# Shaping a nanobody against a DUF4810 protein

The target was a DUF4810 domain-containing protein from Gammaproteobacteria. Its binding site lay mostly on helices, where hydrophobic side chains sat among lysines and many glutamates. All structures and binding outcomes here were predicted by computation, and none came from an assay.

Target sequence: MKRITLIALAISTLSGCVNVSESGYYWGDYSHSYYSYLQEPSKENISEHYEVLMSIVETSDIEKLKVPAGIYAELGYMHSKKGEYDAAIAFYNKEIELYPESTVLIGTLIKQLKEQTPTNQVTETNEQQS

Starting nanobody: EVQLVESGGGLVQPGGSLRLSCAASGVIIYTYDIGWFRQAPGKGREFVATHESGIVDDRTNYADSVKGRFTISRDNAGNSVYLQMNSLRAEDTAVYYCLFTRTSRYYPSLSYDYWGQGTQVTVSS

Modelled complex:
Amino acid sequence: MKRITLIALAISTLSGCVNVSESGYYWGDYSHSYYSYLQEPSKENISEHYEVLMSIVETSDIEKLKVPAGIYAELGYMHSKKGEYDAAIAFYNKEIELYPESTVLIGTLIKQLKEQTPTNQVTETNEQQS
Amino acid sequence: EVQLVESGGGLVQPGGSLRLSCAASGVIIYTYDIGWFRQAPGKGREFVATHESGIVDDRTNYADSVKGRFTISRDNAGNSVYLQMNSLRAEDTAVYYCLFTRTSRYYPSLSYDYWGQGTQVTVSS
Repeated sequence: MKRITLIALAISTLSGCVNVSESGYYWGDYSHSYYSYLQEPSKENISEHYEVLMSIVETSDIEKLKVPAGIYAELGYMHSKKGEYDAAIAFYNKEIELYPESTVLIGTLIKQLKEQTPTNQVTETNEQQS
Repeated sequence: EVQLVESGGGLVQPGGSLRLSCAASGVIIYTYDIGWFRQAPGKGREFVATHESGIVDDRTNYADSVKGRFTISRDNAGNSVYLQMNSLRAEDTAVYYCLFTRTSRYYPSLSYDYWGQGTQVTVSS
């Protein structure tokens, strides 16, 4: 639905309640939280950065803005680090849906997670073709 | 659309056990805090248990009346939530509701609550 996406992008530049980049994206406190997380990945900084990422997703939905590239991918990565592989894959799929140009890279990450899932592939041992 | 369906309620003797389930669709439960609440006849809805999904670590909280007897958990696929209820007592008789909630620290108006329809638990002495 490209026409709907273009309409949503145009509408997002008219939102008055939040700071929106010139390209029509809401970034919130991303720059600060990301830098703090990289400088010192404490429990506190990891949790703050995750909350900022989720706030970007939620605020973008409310303001009818497109979620910026990479936000869903970072959420996926953080869940993968926690061992929540189904959640990680779900977020990675949202990234591919919004940004199909990332399919090869994100698809590789999805494949790696599926290969790390222990014994779930054992349920496929009854498939003579795998 | 987010939908929550509770199951696993029923009639049980005192000292018995039940496992309640809450199946979610339209949401990834790892991005929500999860709660169980109950409402006994003629009473208000009361807190039972929560699971707060933190990216670093999870936290669980229980009402004092159920500590040590009830355990909240979720499945590995992340779309179902459970309440294991052991050593049931007559006072546990209630309709049990699951709650999925999101509280935004930066935007309190972004908070969401999704309630299930409830499942009846009856502990007959």

Residues are numbered sequentially along each chain, without an antibody scheme, and belong to the nanobody unless labelled as the target's. A script made each mutant from the parent sequence, meaning the best design up to that point.

At the start, CDR1 rested against a patch that included target A87, A90 and F91. CDR2 set I55 among target I46, Y50, M78 and H79, with salt bridges to lysines nearby, while CDR3 faced the glutamates.

## The CDR3 base and the CDR2 loop

Y112L left predicted binding essentially unchanged, and the parent sequence was kept. Neither tyrosine nor leucine made a lasting contact from this position at the base of CDR3, although the pose shifted and I28 reached target F91.

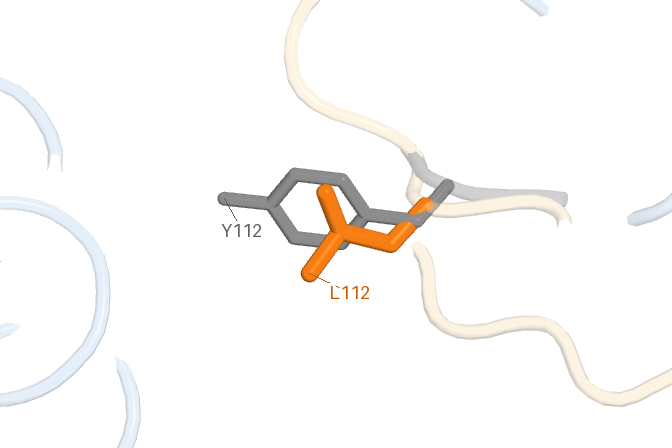
Y112L, with the old binder laid onto the new pose and no target residue near enough to draw; close-ups show old side chains in gray, new ones in orange and target residues in blue. The close-ups each come from a single predicted structure, whose polar contacts are dashed; the description keeps to bonds found in a majority of the models.

G54S and I55H in CDR2, with S104N in CDR3, gave a far poorer predicted binder. In the parent sequence, the G54 backbone hydrogen-bonded to target K82, I55 occupied its largely hydrophobic pocket, and S104 grazed target S55 and E58. The mutant could not be placed reliably, so no single edit could be blamed.

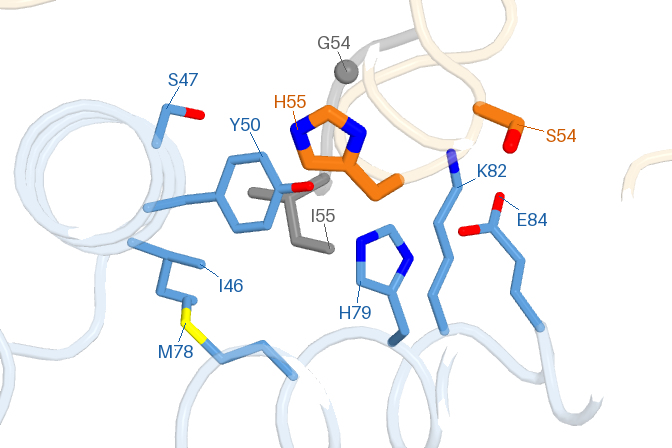
I55H and G54S laid onto the earlier pose, near target I46, Y50, M78, H79 and K82.

S53N and V56L in CDR2, with R102P in CDR3, were predicted to diminish binding sharply. S53 had brushed target K82, V56 had leaned on target K43 and I46, and R102 had formed a salt bridge with target E58. No dependable pose emerged. Proline removes that charge and constrains the backbone, a plausible cause that this mutant did not isolate.

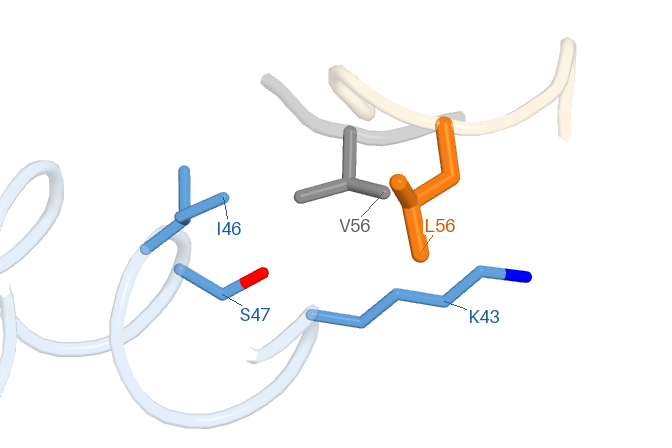
V56L laid onto the earlier pose, beside target K43, I46 and S47.

## CDR1 and the charged contacts

Y30G in CDR1 was predicted to boost binding, and the mutant became the parent sequence. Tyrosine had lain against target E84 and A87, whereas glycine only skimmed target Y50, H79 and E84. As the pose shifted, I28 gained target F91 and K94, and R102 took over from R105 in a salt bridge with target E51. Removing the ring may have let the loops settle more favorably.

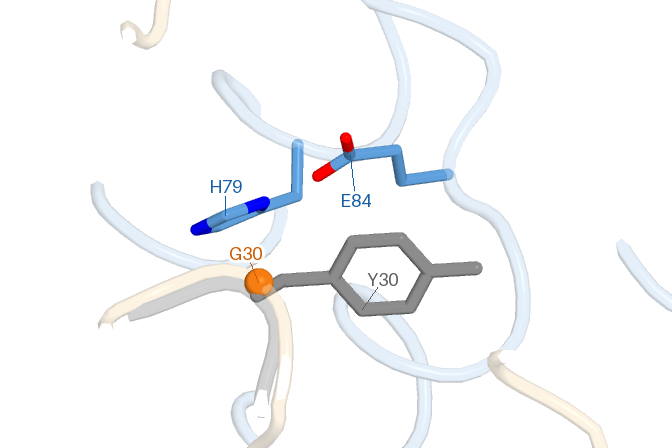
Y30G near target H79 and E84, with the old binder laid onto the new pose.

D58T in CDR2 made a poorer predicted binder. Aspartate had paired with target K82 despite the like charge of target E84 nearby, while threonine scarcely reached target K82 and Q128. I55 also lost target I46, and R102 its bridge to target E51. These losses apparently outweighed new hydrogen bonds from S53, S104 and R105.

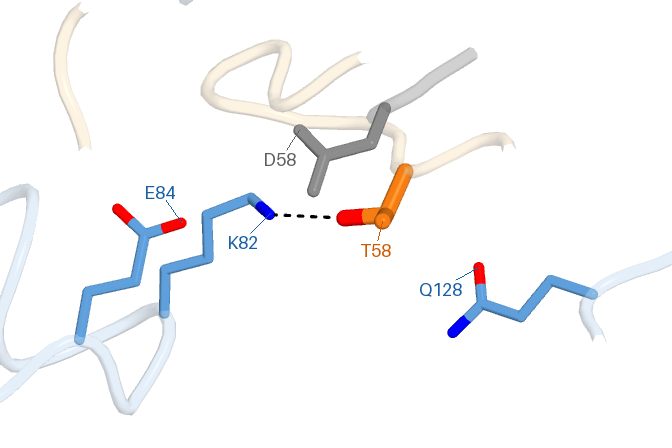
D58T beside target K82, E84 and Q128.

Combining G30I in CDR1 with R105Y in CDR3 was predicted to diminish binding greatly. G30 had made only glancing contacts, and R105 had rested on target E51. The mutant had no trustworthy pose. Renewed bulk at position 30 may have hurt, but its effect could not be separated from that of R105Y.

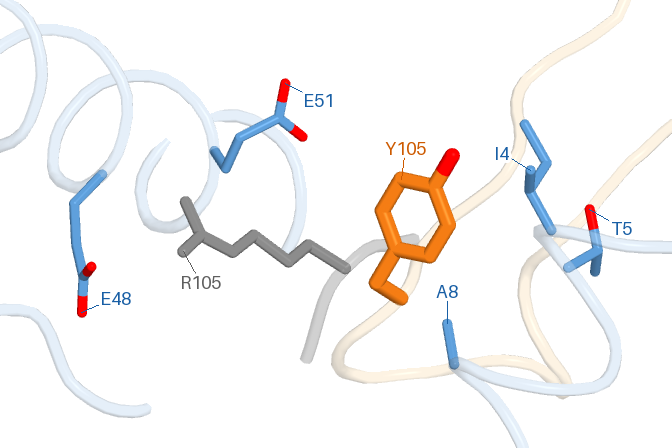
R105Y laid onto the earlier pose, near target I4, T5, A8, E48 and E51.

## CDR2 and CDR3 along the helices

G54S with S104N produced a better predicted binder, and both edits were carried forward. S54 kept the backbone hydrogen bond to target K82. N104 hydrogen-bonded to the backbone of target E51, perhaps because asparagine reaches farther than serine. CDR1 also moved: I28 lost target A87, A90 and F91, while I29 met target F91 and T31 bonded to target Y50. The pair had earlier accompanied I55H, which now looked the likelier cause of that loss.

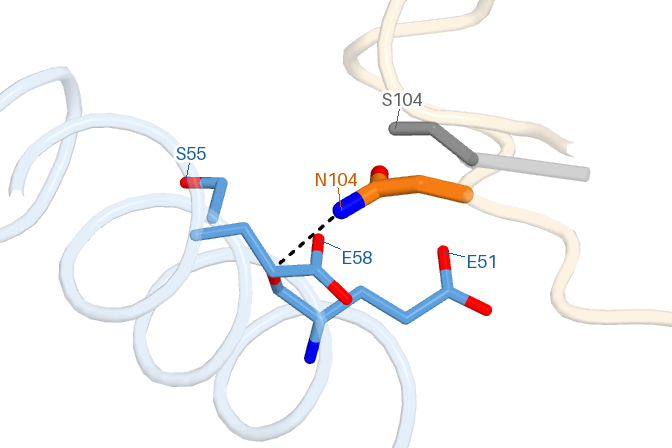
S104N near target E51, S55 and E58, with the old binder laid onto the new pose.

V56M in CDR2 and Y107H in CDR3 were together predicted to diminish binding. Methionine preserved valine's contacts with target K43 and I46. Histidine touched target C17, giving up tyrosine's hydrogen bond to target D29 and its contact with target S55. Y106 traded target E48 for V52, and L110 lost target E58. The changed contacts pointed toward CDR3, though neither edit was tested alone.

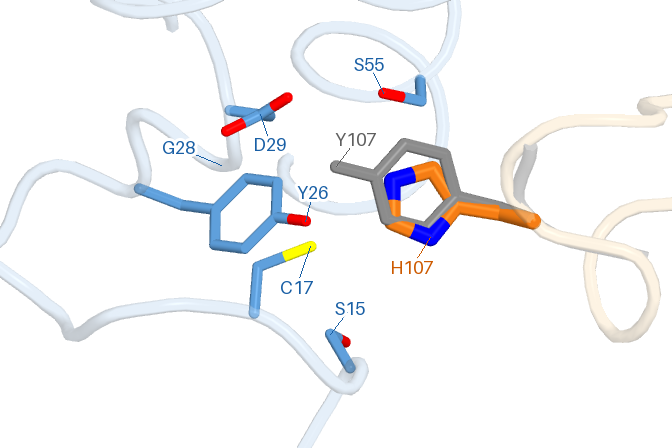
Y107H among target residues including C17, D29 and S55.

The mutant carrying S54T, N104G and Y107R was a much poorer predicted binder. T54 retained the backbone bond to target K82, but G104 had no lasting contact. R107 lay against target S55 and E58 without tyrosine's bond to target D29, and L110 lost target S55 and E58. The two missing CDR3 hydrogen bonds may have contributed.

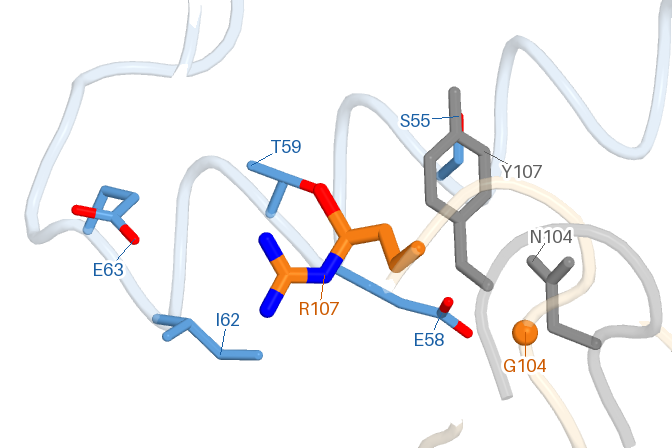
Y107R and N104G near target S55, E58 and I62, with the old binder laid onto the new pose.

R102T, Y106A and Y107F, all in CDR3, were predicted to diminish binding severely. The edits removed the charge that paired with target E58, the ring that covered target E48 and E51, and the hydroxyl that probably bonded to target D29. With no reliable pose, their separate costs remained unknown.

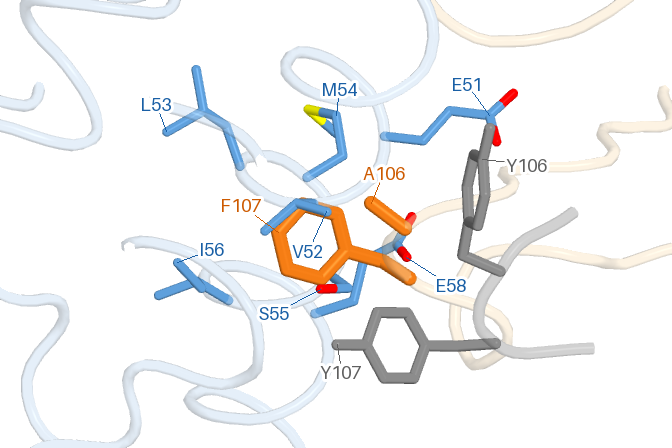
Y107F and Y106A laid onto the earlier pose, near target E51, V52, S55 and E58.

## The pocket beneath CDR2

I55H alone yielded a far poorer predicted binder. Isoleucine had nestled among target I46, Y50, M78 and H79, whereas the histidine mutant could not be positioned with confidence. A polar ring probably suited this largely hydrophobic pocket badly.

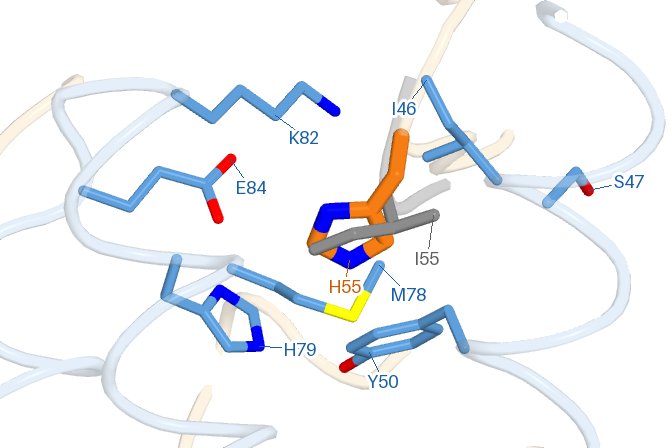
I55H with target residues including I46, Y50, M78 and H79.

I55F was predicted to diminish binding steeply. Phenylalanine kept isoleucine's partners and added packing and a backbone hydrogen bond with target K82. Elsewhere, I29 lost target F91, and T31 and S53 lost hydrogen bonds to target Y50 and K82, respectively. The pocket contacts did not explain so large a drop, but side-chain shape may have mattered as well as hydrophobicity.

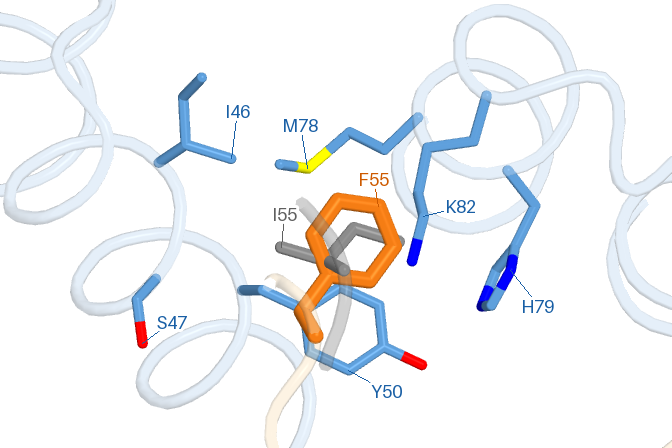
I55F among target I46, Y50, M78, H79 and K82.

## The acidic stretch and the CDR1 patch

I29A in CDR1, with R102Q and Y107R in CDR3, resulted in a poorer predicted binder. Alanine exchanged isoleucine's packing against target F91 and K94 for faint contacts. Q102 lost the salt bridge to target E58, and R107 left target D29 and S55 to graze target I62 and E63. Y106 also lost target E48 and E51. A restored bridge from R105 to target E51 apparently could not compensate.

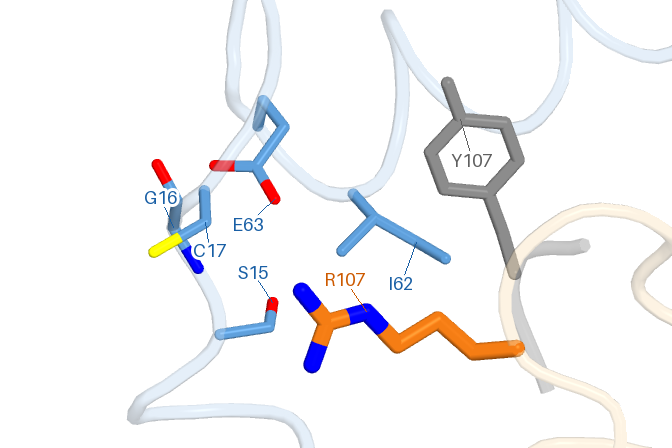
Y107R near target C17, I62 and E63, with the old binder laid onto the new pose.

S54D in CDR2, with S109R and L110T in CDR3, was predicted to boost binding, and all three edits entered the parent sequence. D54 kept the backbone bond to target K82 and added a hydrogen bond to target S47. R109 formed a salt bridge with target E63, where serine had made no stable contact. T110 touched target I62 in place of leucine's target S55 and E58. I28 regained target A87, A90 and F91, while I29 left target F91 and T31 left target Y50. The new polar pairings plausibly helped, but the credit belonged to the set.

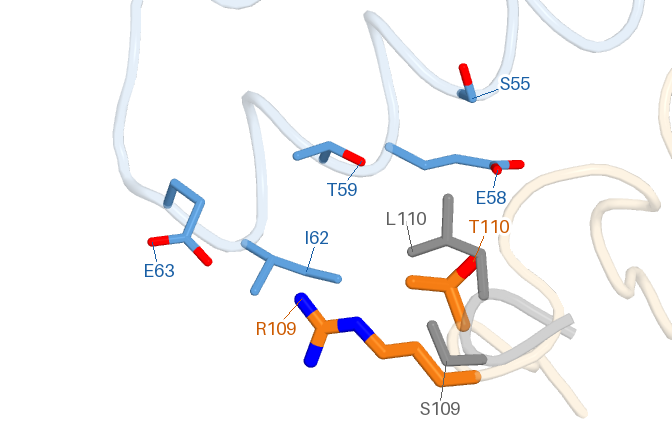
L110T and S109R beside target S55, E58, I62 and E63.

With I28L in CDR1 and Y112F in CDR3, the nanobody was a poorer predicted binder. I28 had covered target A87, A90, F91 and K94, and Y112 had by then come to rest on target E58. Neither replacement held a contact. I29 moved onto target F91 and K94, and T31 traded target M54 and F91 for a hydrogen bond to target Y50. Even conservative edits could thus rearrange the modelled interface.

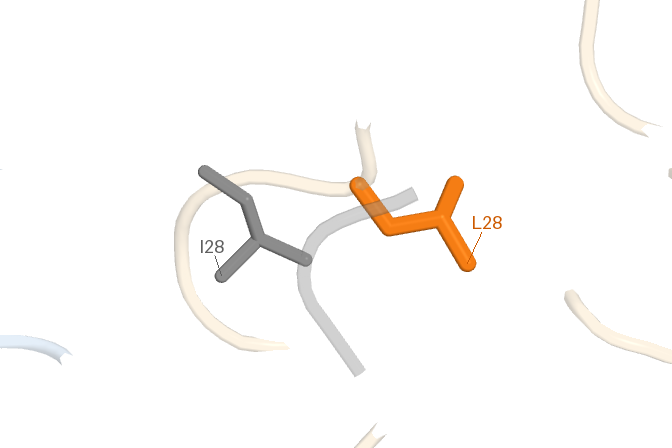
I28L, with the old binder laid onto the new pose and no target residue near enough to draw.

## The interface as a whole

The best design carried Y30G, G54D (by way of serine), S104N, S109R and L110T. It was a far better predicted binder than the starting nanobody, and its interface was modelled with confidence.

Final nanobody: EVQLVESGGGLVQPGGSLRLSCAASGVIIGTYDIGWFRQAPGKGREFVATHESDIVDDRTNYADSVKGRFTISRDNAGNSVYLQMNSLRAEDTAVYYCLFTRTNRYYPRTSYDYWGQGTQVTVSS

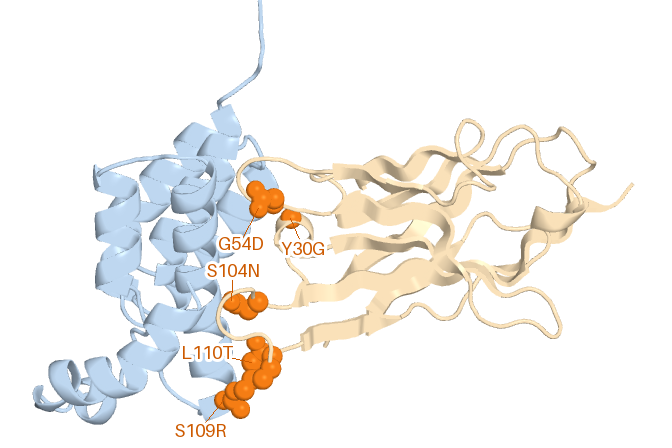
The final complex, with the target in pale blue, the nanobody in pale orange and side chains that differ from the start as orange spheres.

The predictions favored two hydrophobic footholds: I55 among target I46, Y50, M78 and H79, and I28 with T31 around target F91, with glycine at position 30. They also favored complementary charges, with D57 and D58 facing target K43 and K82, framework R74 facing target E84, and R102 and R109 facing target E51, E58 and E63. D54 and N104 added hydrogen bonds, while Y106, Y107 and T110 lay along the acidic helix.

Single edits gave the clearest guidance on what to avoid: histidine or phenylalanine at position 55, threonine in place of D58, and tyrosine rather than glycine at position 30. Combined edits argued more tentatively against replacing I28, V56, R102 or Y107, since every mutant that did so was a poorer predicted binder.